# Mutating the CDR3 of a nanobody against a bacterial complex I subunit region

The target was a bacterial ETC complex I subunit conserved region, possibly one domain of a larger protein. Nothing here was measured in a lab: all structures and effects on binding are a model's predictions.

Target sequence: MSNVFVEARPKGKAEGQPITDFVVEDHADHVLATFKTQKEAIDWAKRNGHSPHVARVRHLNDKKKPDQWRLV

Starting nanobody (VHH): QVQLVESGGGLVQPGGSLRLSCAASGFTFSDYAMGWFRQDPGKEREFVAALDWDGSSTAYADSVKGRFTISRDNAKNTLYLQMNNPKPEDTAVYYCARNDNIYYGKIREEYLYWGQGTQVTVSS

Predicted structure:
Amino acid sequence: MSNVFVEARPKGKAEGQPITDFVVEDHADHVLATFKTQKEAIDWAKRNGHSPHVARVRHLNDKKKPDQWRLV
Amino acid sequence: QVQLVESGGGLVQPGGSLRLSCAASGFTFSDYAMGWFRQDPGKEREFVAALDWDGSSTAYADSVKGRFTISRDNAKNTLYLQMNNPKPEDTAVYYCARNDNIYYGKIREEYLYWGQGTQVTVSS
């Protein structure tokens, strides 16, 4: 599976609110792994043959809207 | 609260140099990519330069490549823009901006935290 989504939790929060952790999810919102930092999540996704996407800004989280995300 | 404060603007002659600084506070500076944008009156802010959280990767607008250098000092929570060989078309208000991610993007809408700006005027 190539495309995954790296998201801060809590999801959908306004900018400036504390981040608890980062998850790597598939398109169906299944959590594949959890990390303390965005760097760790992205690195894990790449090591595992995935193409990680991040939200363009934190509050965006709709995987059905490709323009909210960018490949890193 | 996130604060970004630009300084170092002013009048510069073509062919000279100027260094802009952006002091960051209220967040962990090294967790975020940063960028510089600029704005002429009546126009939208345009991308100038950006770099990743550790400064290892950078991007520049074509109009400034080879003349401007973006850098950061994470120990001092400071972002810089070195402006060499400025031209009259570089006259603008320059803004420091923070990306939500550790890797930069070039799209203005990916930057929700901005400083108040510093005026750079390149005399003709």

Residues are numbered sequentially along each chain, without an antibody numbering scheme.

The starting design sat on the target almost entirely through its CDR3 loop. Its N101, I102 and Y103 lay against a target helix bearing Q38, K39 and I42, while W53 from CDR2 also touched K39. Binder N99 and the backbone of Y103 and Y104 hydrogen-bonded to target R70, and binder E110 formed salt bridges with target R56 and R70. The nanobody's D100 and L112 faced the target loops around E15 and V57.

Each mutant was made from the best design so far, the incumbent, and compared with it.

## Y104F and I107R

Y104 held target R70 through its backbone, and I107 only grazed target R56. Together, the mutations gave a predicted gain, and both were carried forward.

F104 kept the backbone bond. R107 lay against target R56, despite their shared charge, and formed a salt bridge with target D67. That bridge is a plausible source of the gain, though neither mutation was made alone.

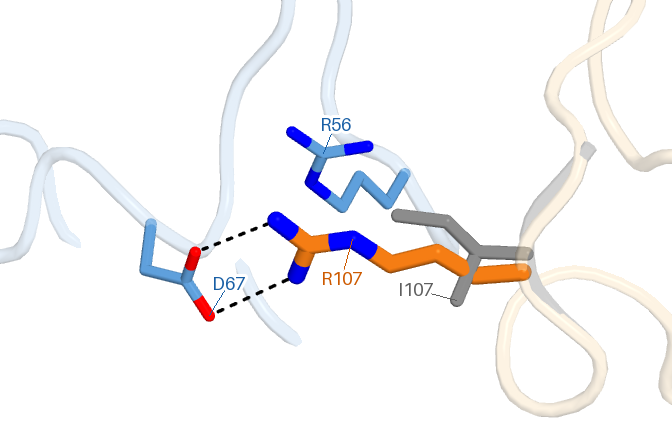
I107R beside target R56 and D67, with the old side chain in gray, the new one in orange and target residues in blue. Here and below, any dashes link polar atoms that lie close in one sampled model; the text counts only contacts that most of the models share.

## N99Y

Tyrosine replaced the asparagine that hydrogen-bonded to target R70. The predicted loss was large, and the nanobody could not be placed reliably on the target. The ring may simply have been too big for a site that held a small amide.

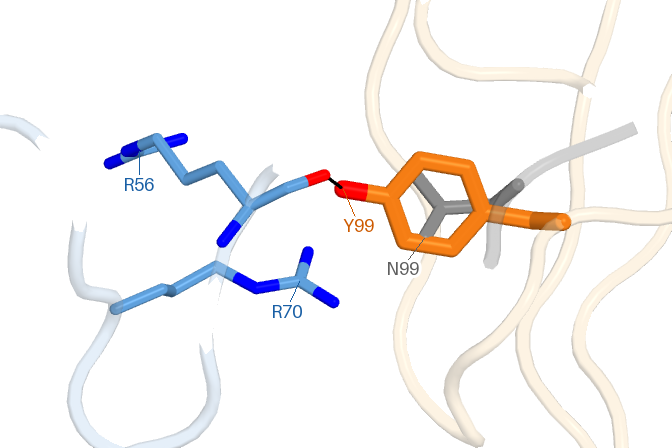
N99Y with target R56 and R70.

## D100V

D100 hydrogen-bonded to the backbone of target R58 but sat near another acid, target E15. Valine there was far inferior by the score.

V100 touched E15, the R58 bond disappeared, and binder L112 came away from target V57. Relieving the charge repulsion apparently did not make up for those losses.

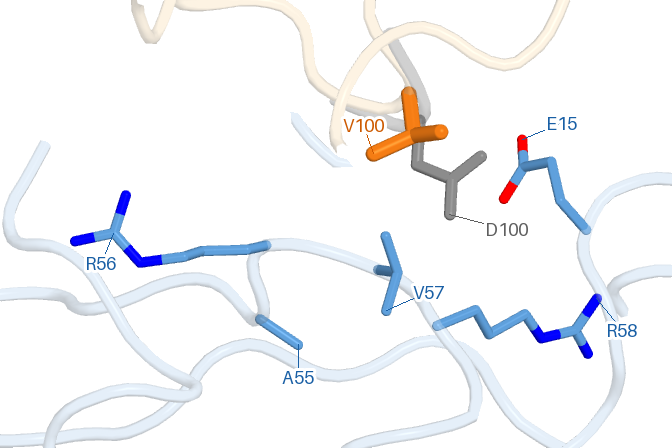
D100V among target E15, V57 and R58.

## D100L

The same aspartate, near target E15 and bonded to the R58 backbone, became leucine. This was predicted to be very harmful.

L100 rested against target E15, V57 and R58, while binder E109 gained contact with V57 and binder L112 lost it. Leucine's packing seems to have been a poor exchange for the hydrogen bond and the original loop arrangement.

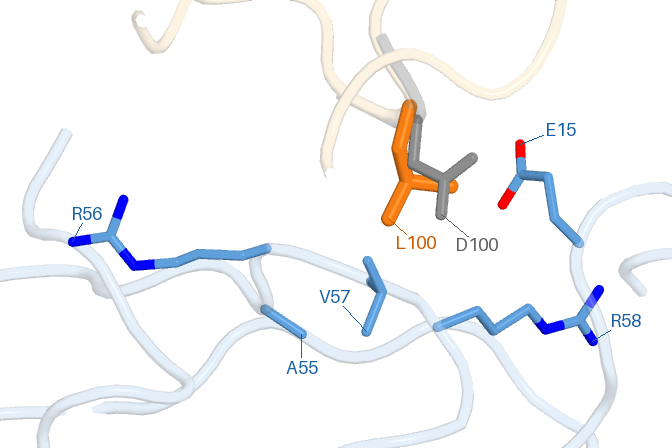
D100L among target E15, V57 and R58.

## D100E and R107Q

D100 bonded to the target's R58 backbone, and R107 touched target R56 and paired with D67. Lengthening the acid while neutralizing the arginine brought a large predicted loss.

E100 pressed against the like-charged target E15 without bonding to R58. Q107 still touched R56 but had no salt bridge. Either change could have been responsible.

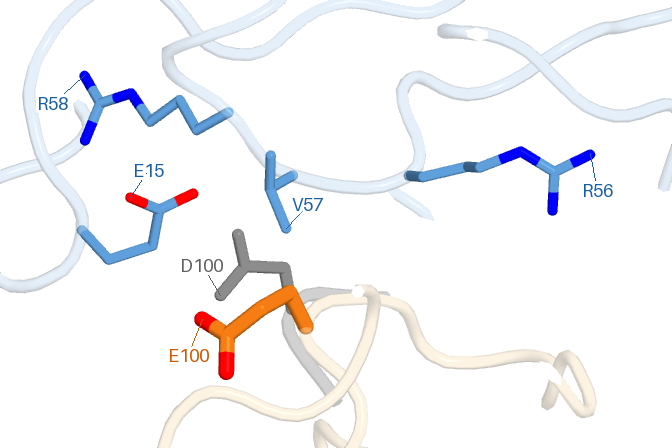
D100E with target E15, R56, V57 and R58.

## I102L and F104Y

I102 lay against Q38, K39 and I42 of the target helix, while F104, here returned to tyrosine, bonded to target R70 through its backbone. By the score, this mutant was far inferior.

Both positions kept their backbone bonds, but L102 no longer reached I42. Isoleucine's branching may fit the helix better, although the restored hydroxyl at 104 could also have mattered.

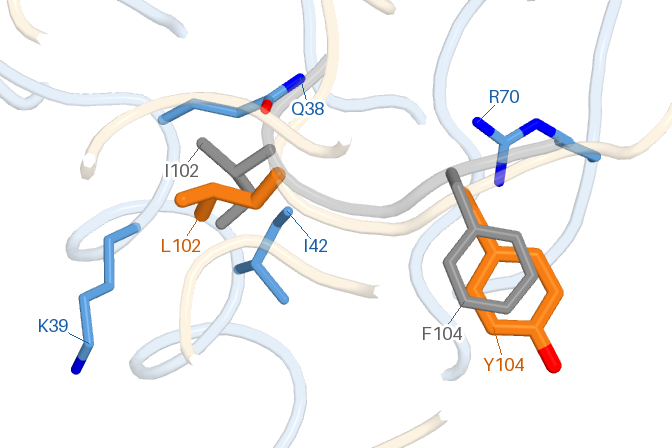
I102L and F104Y with target Q38, K39, I42 and R70.

## F104V and E110D

F104 offered its backbone to target R70, and E110 both lay against and formed salt bridges with target R56 and R70. Shrinking the two side chains was predicted to do considerable harm.

The backbone bond and the bridges from 110 survived, but D110 lost the close packing. Binder R107 also lost target D67, and binder L112 lost target V57. A shorter acid may have pulled the loop out of place, though valine's share cannot be separated out.

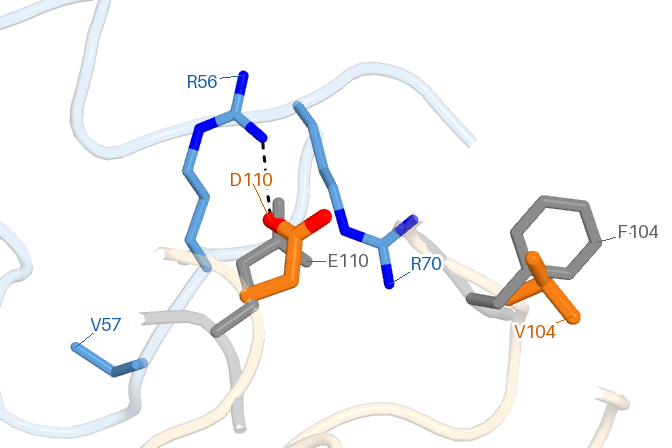
E110D and F104V with target R56, V57 and R70.

## F104D

Aspartate took the place of F104, whose contact with target R70 was a backbone hydrogen bond. A large predicted loss followed.

The nanobody adopted a different pose, in which D104 only brushed R70. An acid near an arginine does not guarantee a salt bridge, and the ring may have been supporting the loop's shape.

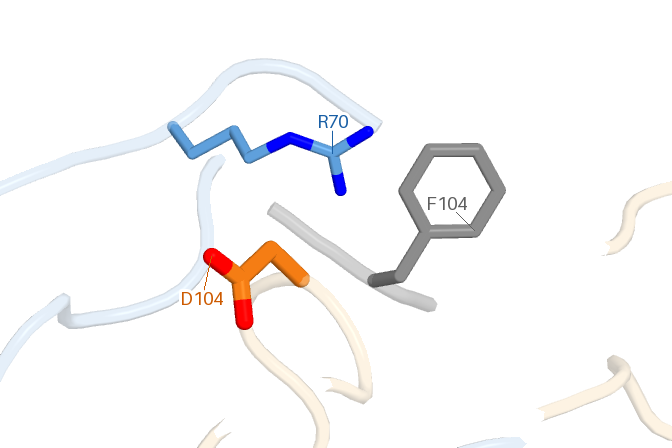
F104D beside target R70.

## G105Y and L112F

G105 had only marginal contact with target R70, while L112 rested on target E15 and V57. With aromatic rings at both positions, the mutant was much inferior by the score.

The binding pose changed: Y105 skimmed target A55 and R56, and F112 lay on target G16, Q17 and P18. Either ring may have been too bulky for the earlier arrangement.

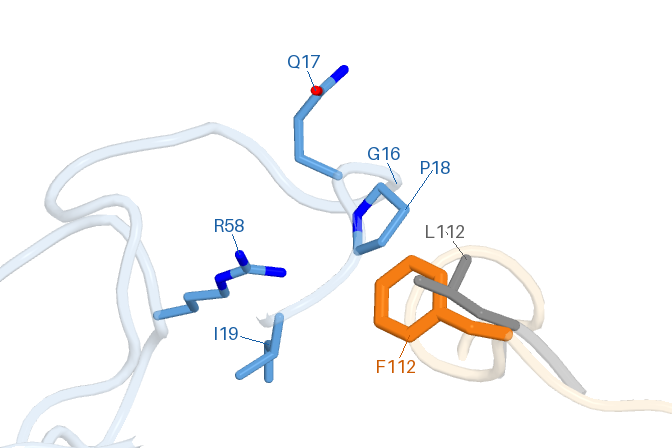
L112F near target G16, Q17 and P18, with the old binder superimposed on the new pose.

## G105M

Here G105, at the fringe of target R70, was changed alone. Methionine was predicted to be severely harmful, and no dependable pose emerged.

Glycine permits backbone turns that other residues resist and takes up minimal room. Either property could explain why both mutants at 105 fared poorly.

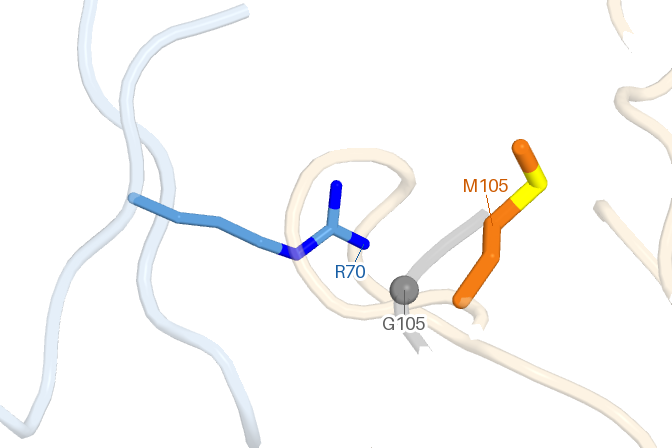
G105M near target R70, with the mutant superimposed on the incumbent's pose.

## N101E

N101 hydrogen-bonded to target Q38 and the backbone of A55, and nestled against Q38 and V54. Glutamate produced a predicted loss.

In an altered pose, E101 retained only its packing against Q38. An amide can both donate and accept hydrogen bonds, whereas a carboxylate only accepts them, which probably suited this site less well.

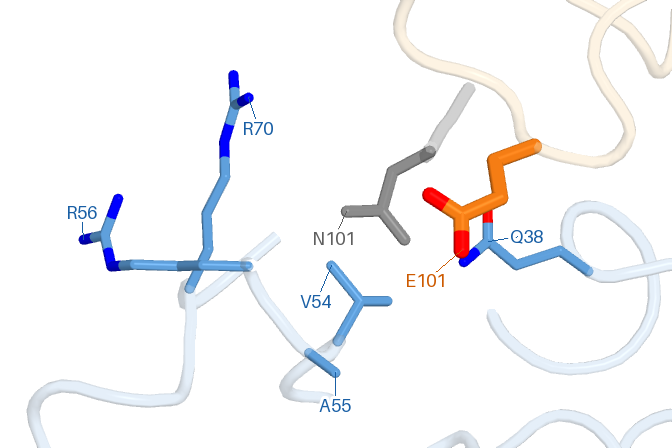
N101E with target Q38, V54 and A55.

## E110R and Y113W

E110 paired with target R56 and R70, while Y113 touched target E15 and bonded to the backbone of G16. The double mutant suffered a heavy predicted loss.

Its placement was too uncertain to reveal new contacts. Putting a positive charge beside the target's arginines is the likeliest cause, but the tryptophan may have contributed.

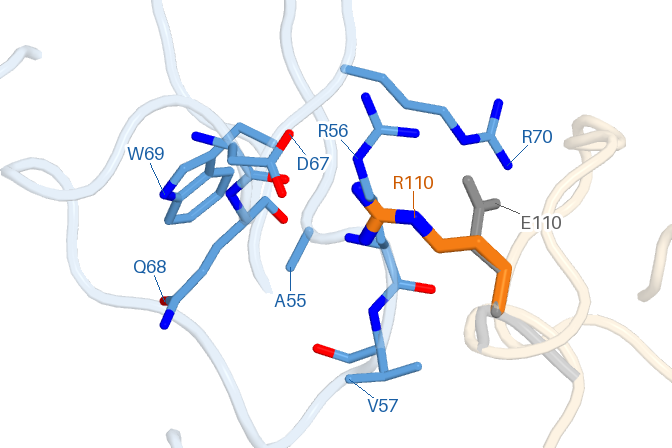
E110R near target R56, D67 and R70, with the mutant overlaid on the incumbent's pose.

## N101T and L112H

N101 linked target Q38, V54 and A55, and L112 touched target E15 and V57. Changing both left the mutant far inferior by the score.

The nanobody shifted. T101 touched Q38 without the old hydrogen bonds, while H112 bonded to the E15 backbone and met target G16. Losing the amide may again have hurt, though the histidine prevents a clean attribution.

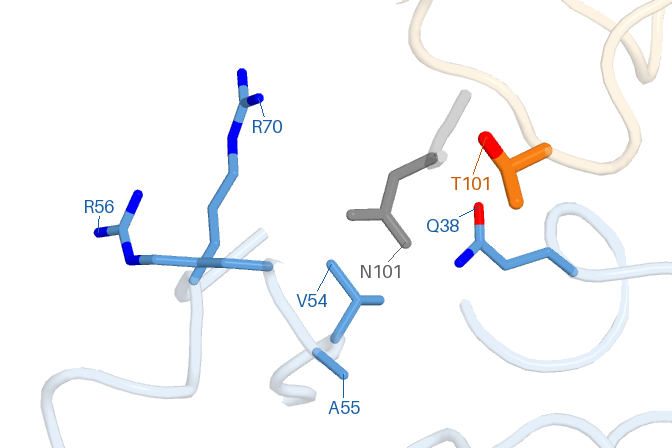
N101T with target Q38, V54 and A55.

## R107Q and E110W

R107 formed a salt bridge with target D67, as E110 did with target R56 and R70. Removing both charges was predicted to be highly damaging.

No trustworthy pose was found. The loss of charge pairing is a reasonable explanation, perhaps compounded by tryptophan's bulk.

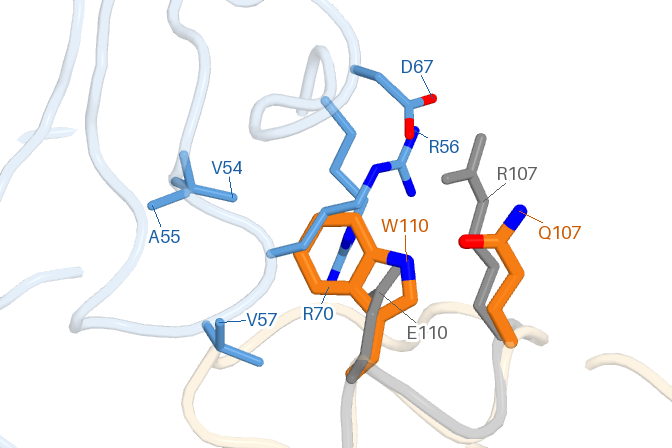
E110W and R107Q near target R56, D67 and R70, with the mutant overlaid on the incumbent's pose.

## F104I

F104, bonded through its backbone to target R70, was exchanged for a branched hydrophobic residue. The mutant was inferior by the score.

I104 made the same bond, so the contacts do not explain the result. Together with F104D, it suggests that the ring has a structural role that hydrophobicity alone cannot fill.

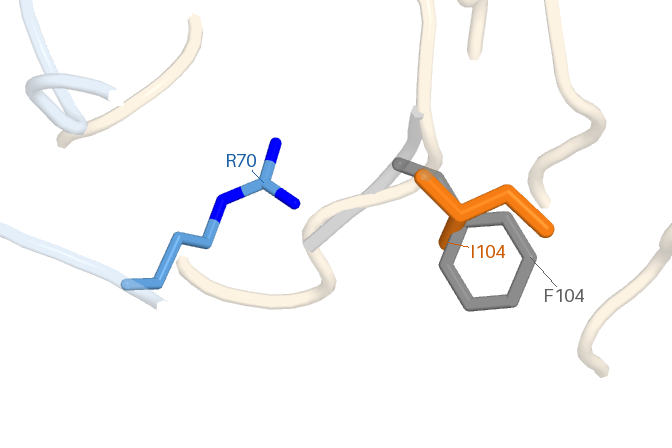
F104I beside target R70.

## D100Y

Tyrosine replaced D100, which sat close to target E15 and bonded to the backbone of R58. The mutation was predicted to be helpful, and it joined Y104F and I107R in the incumbent.

Y100 lay against target E15, V57 and R58, and binder R98 gained a salt bridge with E15. Leucine had also removed the charge and touched the same residues, so those features alone cannot explain the gain. The flat ring may have fitted in a way that let R98 reach E15 without displacing binder L112.

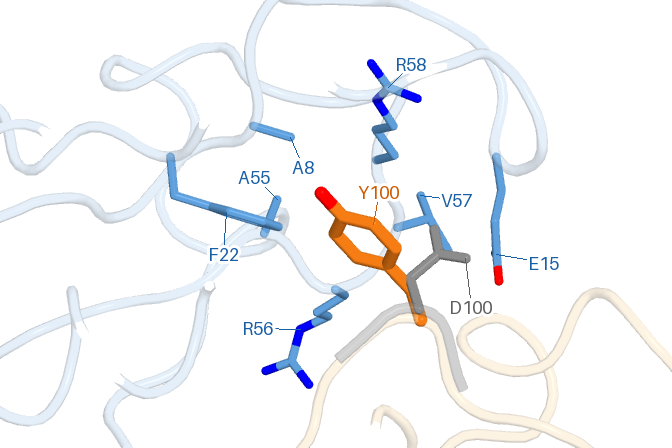
D100Y among target A8, E15, F22, V57 and R58.

## R98Y

R98, now paired with target E15, was changed to tyrosine. The result was a large predicted loss.

Y98 bonded to the backbone of target G16, binder Y100 gained packing and a hydrogen bond with target A8, and binder L112 touched E15. However, the salt bridge was gone, as was the bond from binder N99 to target R70. Those interactions seem to have been worth more than their replacements.

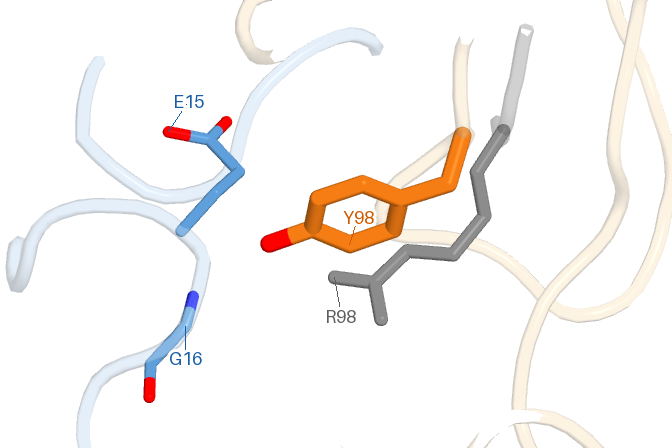
R98Y with target E15 and G16.

## N99S

N99, a hydrogen-bond partner of target R70, was shortened to serine. This was predicted to be harmful.

S99 made only glancing contact with target E15, and binder Y113 lost a bond to the E15 backbone. Serine was probably too short to reach R70. With tyrosine also disfavored, the site appears to need a polar group of about asparagine's size.

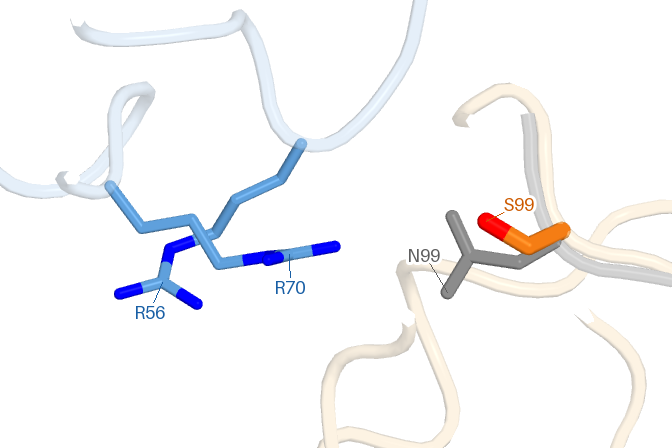
N99S with target R56 and R70.

## The final design: D100Y, Y104F and I107R

The best design carried D100Y, Y104F and I107R. It was superior to the start by the score, and its interface was predicted with confidence.

Final sequence: QVQLVESGGGLVQPGGSLRLSCAASGFTFSDYAMGWFRQDPGKEREFVAALDWDGSSTAYADSVKGRFTISRDNAKNTLYLQMNNPKPEDTAVYYCARNYNIYFGKRREEYLYWGQGTQVTVSS

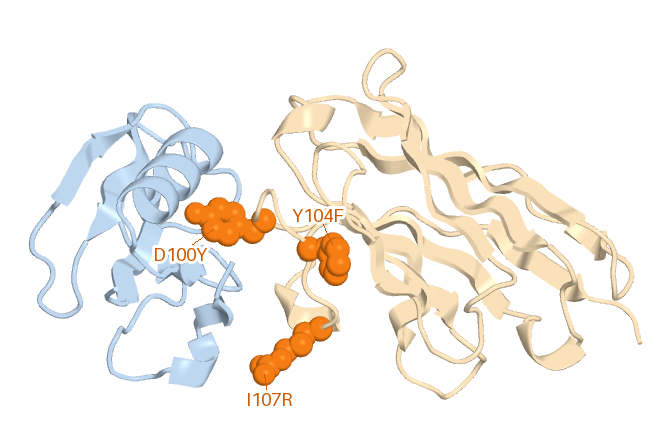
The final complex, with the target in pale blue, the binder in pale orange and the side chains that differ from the start as orange spheres.

## What this target wants from a binder

The predictions favor a CDR3 that complements the target's charges: glutamate at 110 for target R56 and R70, arginine at 98 for target E15, and probably arginine at 107 for target D67. The evidence for 107 and 110 comes only from double mutants.

They also favor small amides at binder positions 99 and 101, the first for target R70 and the second for target Q38 and the A55 backbone. Binder I102 and Y103 supply hydrophobic cover for the target helix, assisted by W53, although the last two were never varied. Tyrosine is preferred at 100, against target E15, V57 and R58, with leucine at 112 also meeting V57. Phenylalanine at 104 and glycine at 105 appear to matter for loop shape.

On these predictions, the things to avoid are acidic or aliphatic residues at 100, loss of the ring at 104, bulk at 99 or 105, replacement of either asparagine, and removal or reversal of the paired charges. Extra contacts alone are a poor guide, since several mutants gained some while disturbing established ones, and every mutant that changed the pose was predicted to be worse.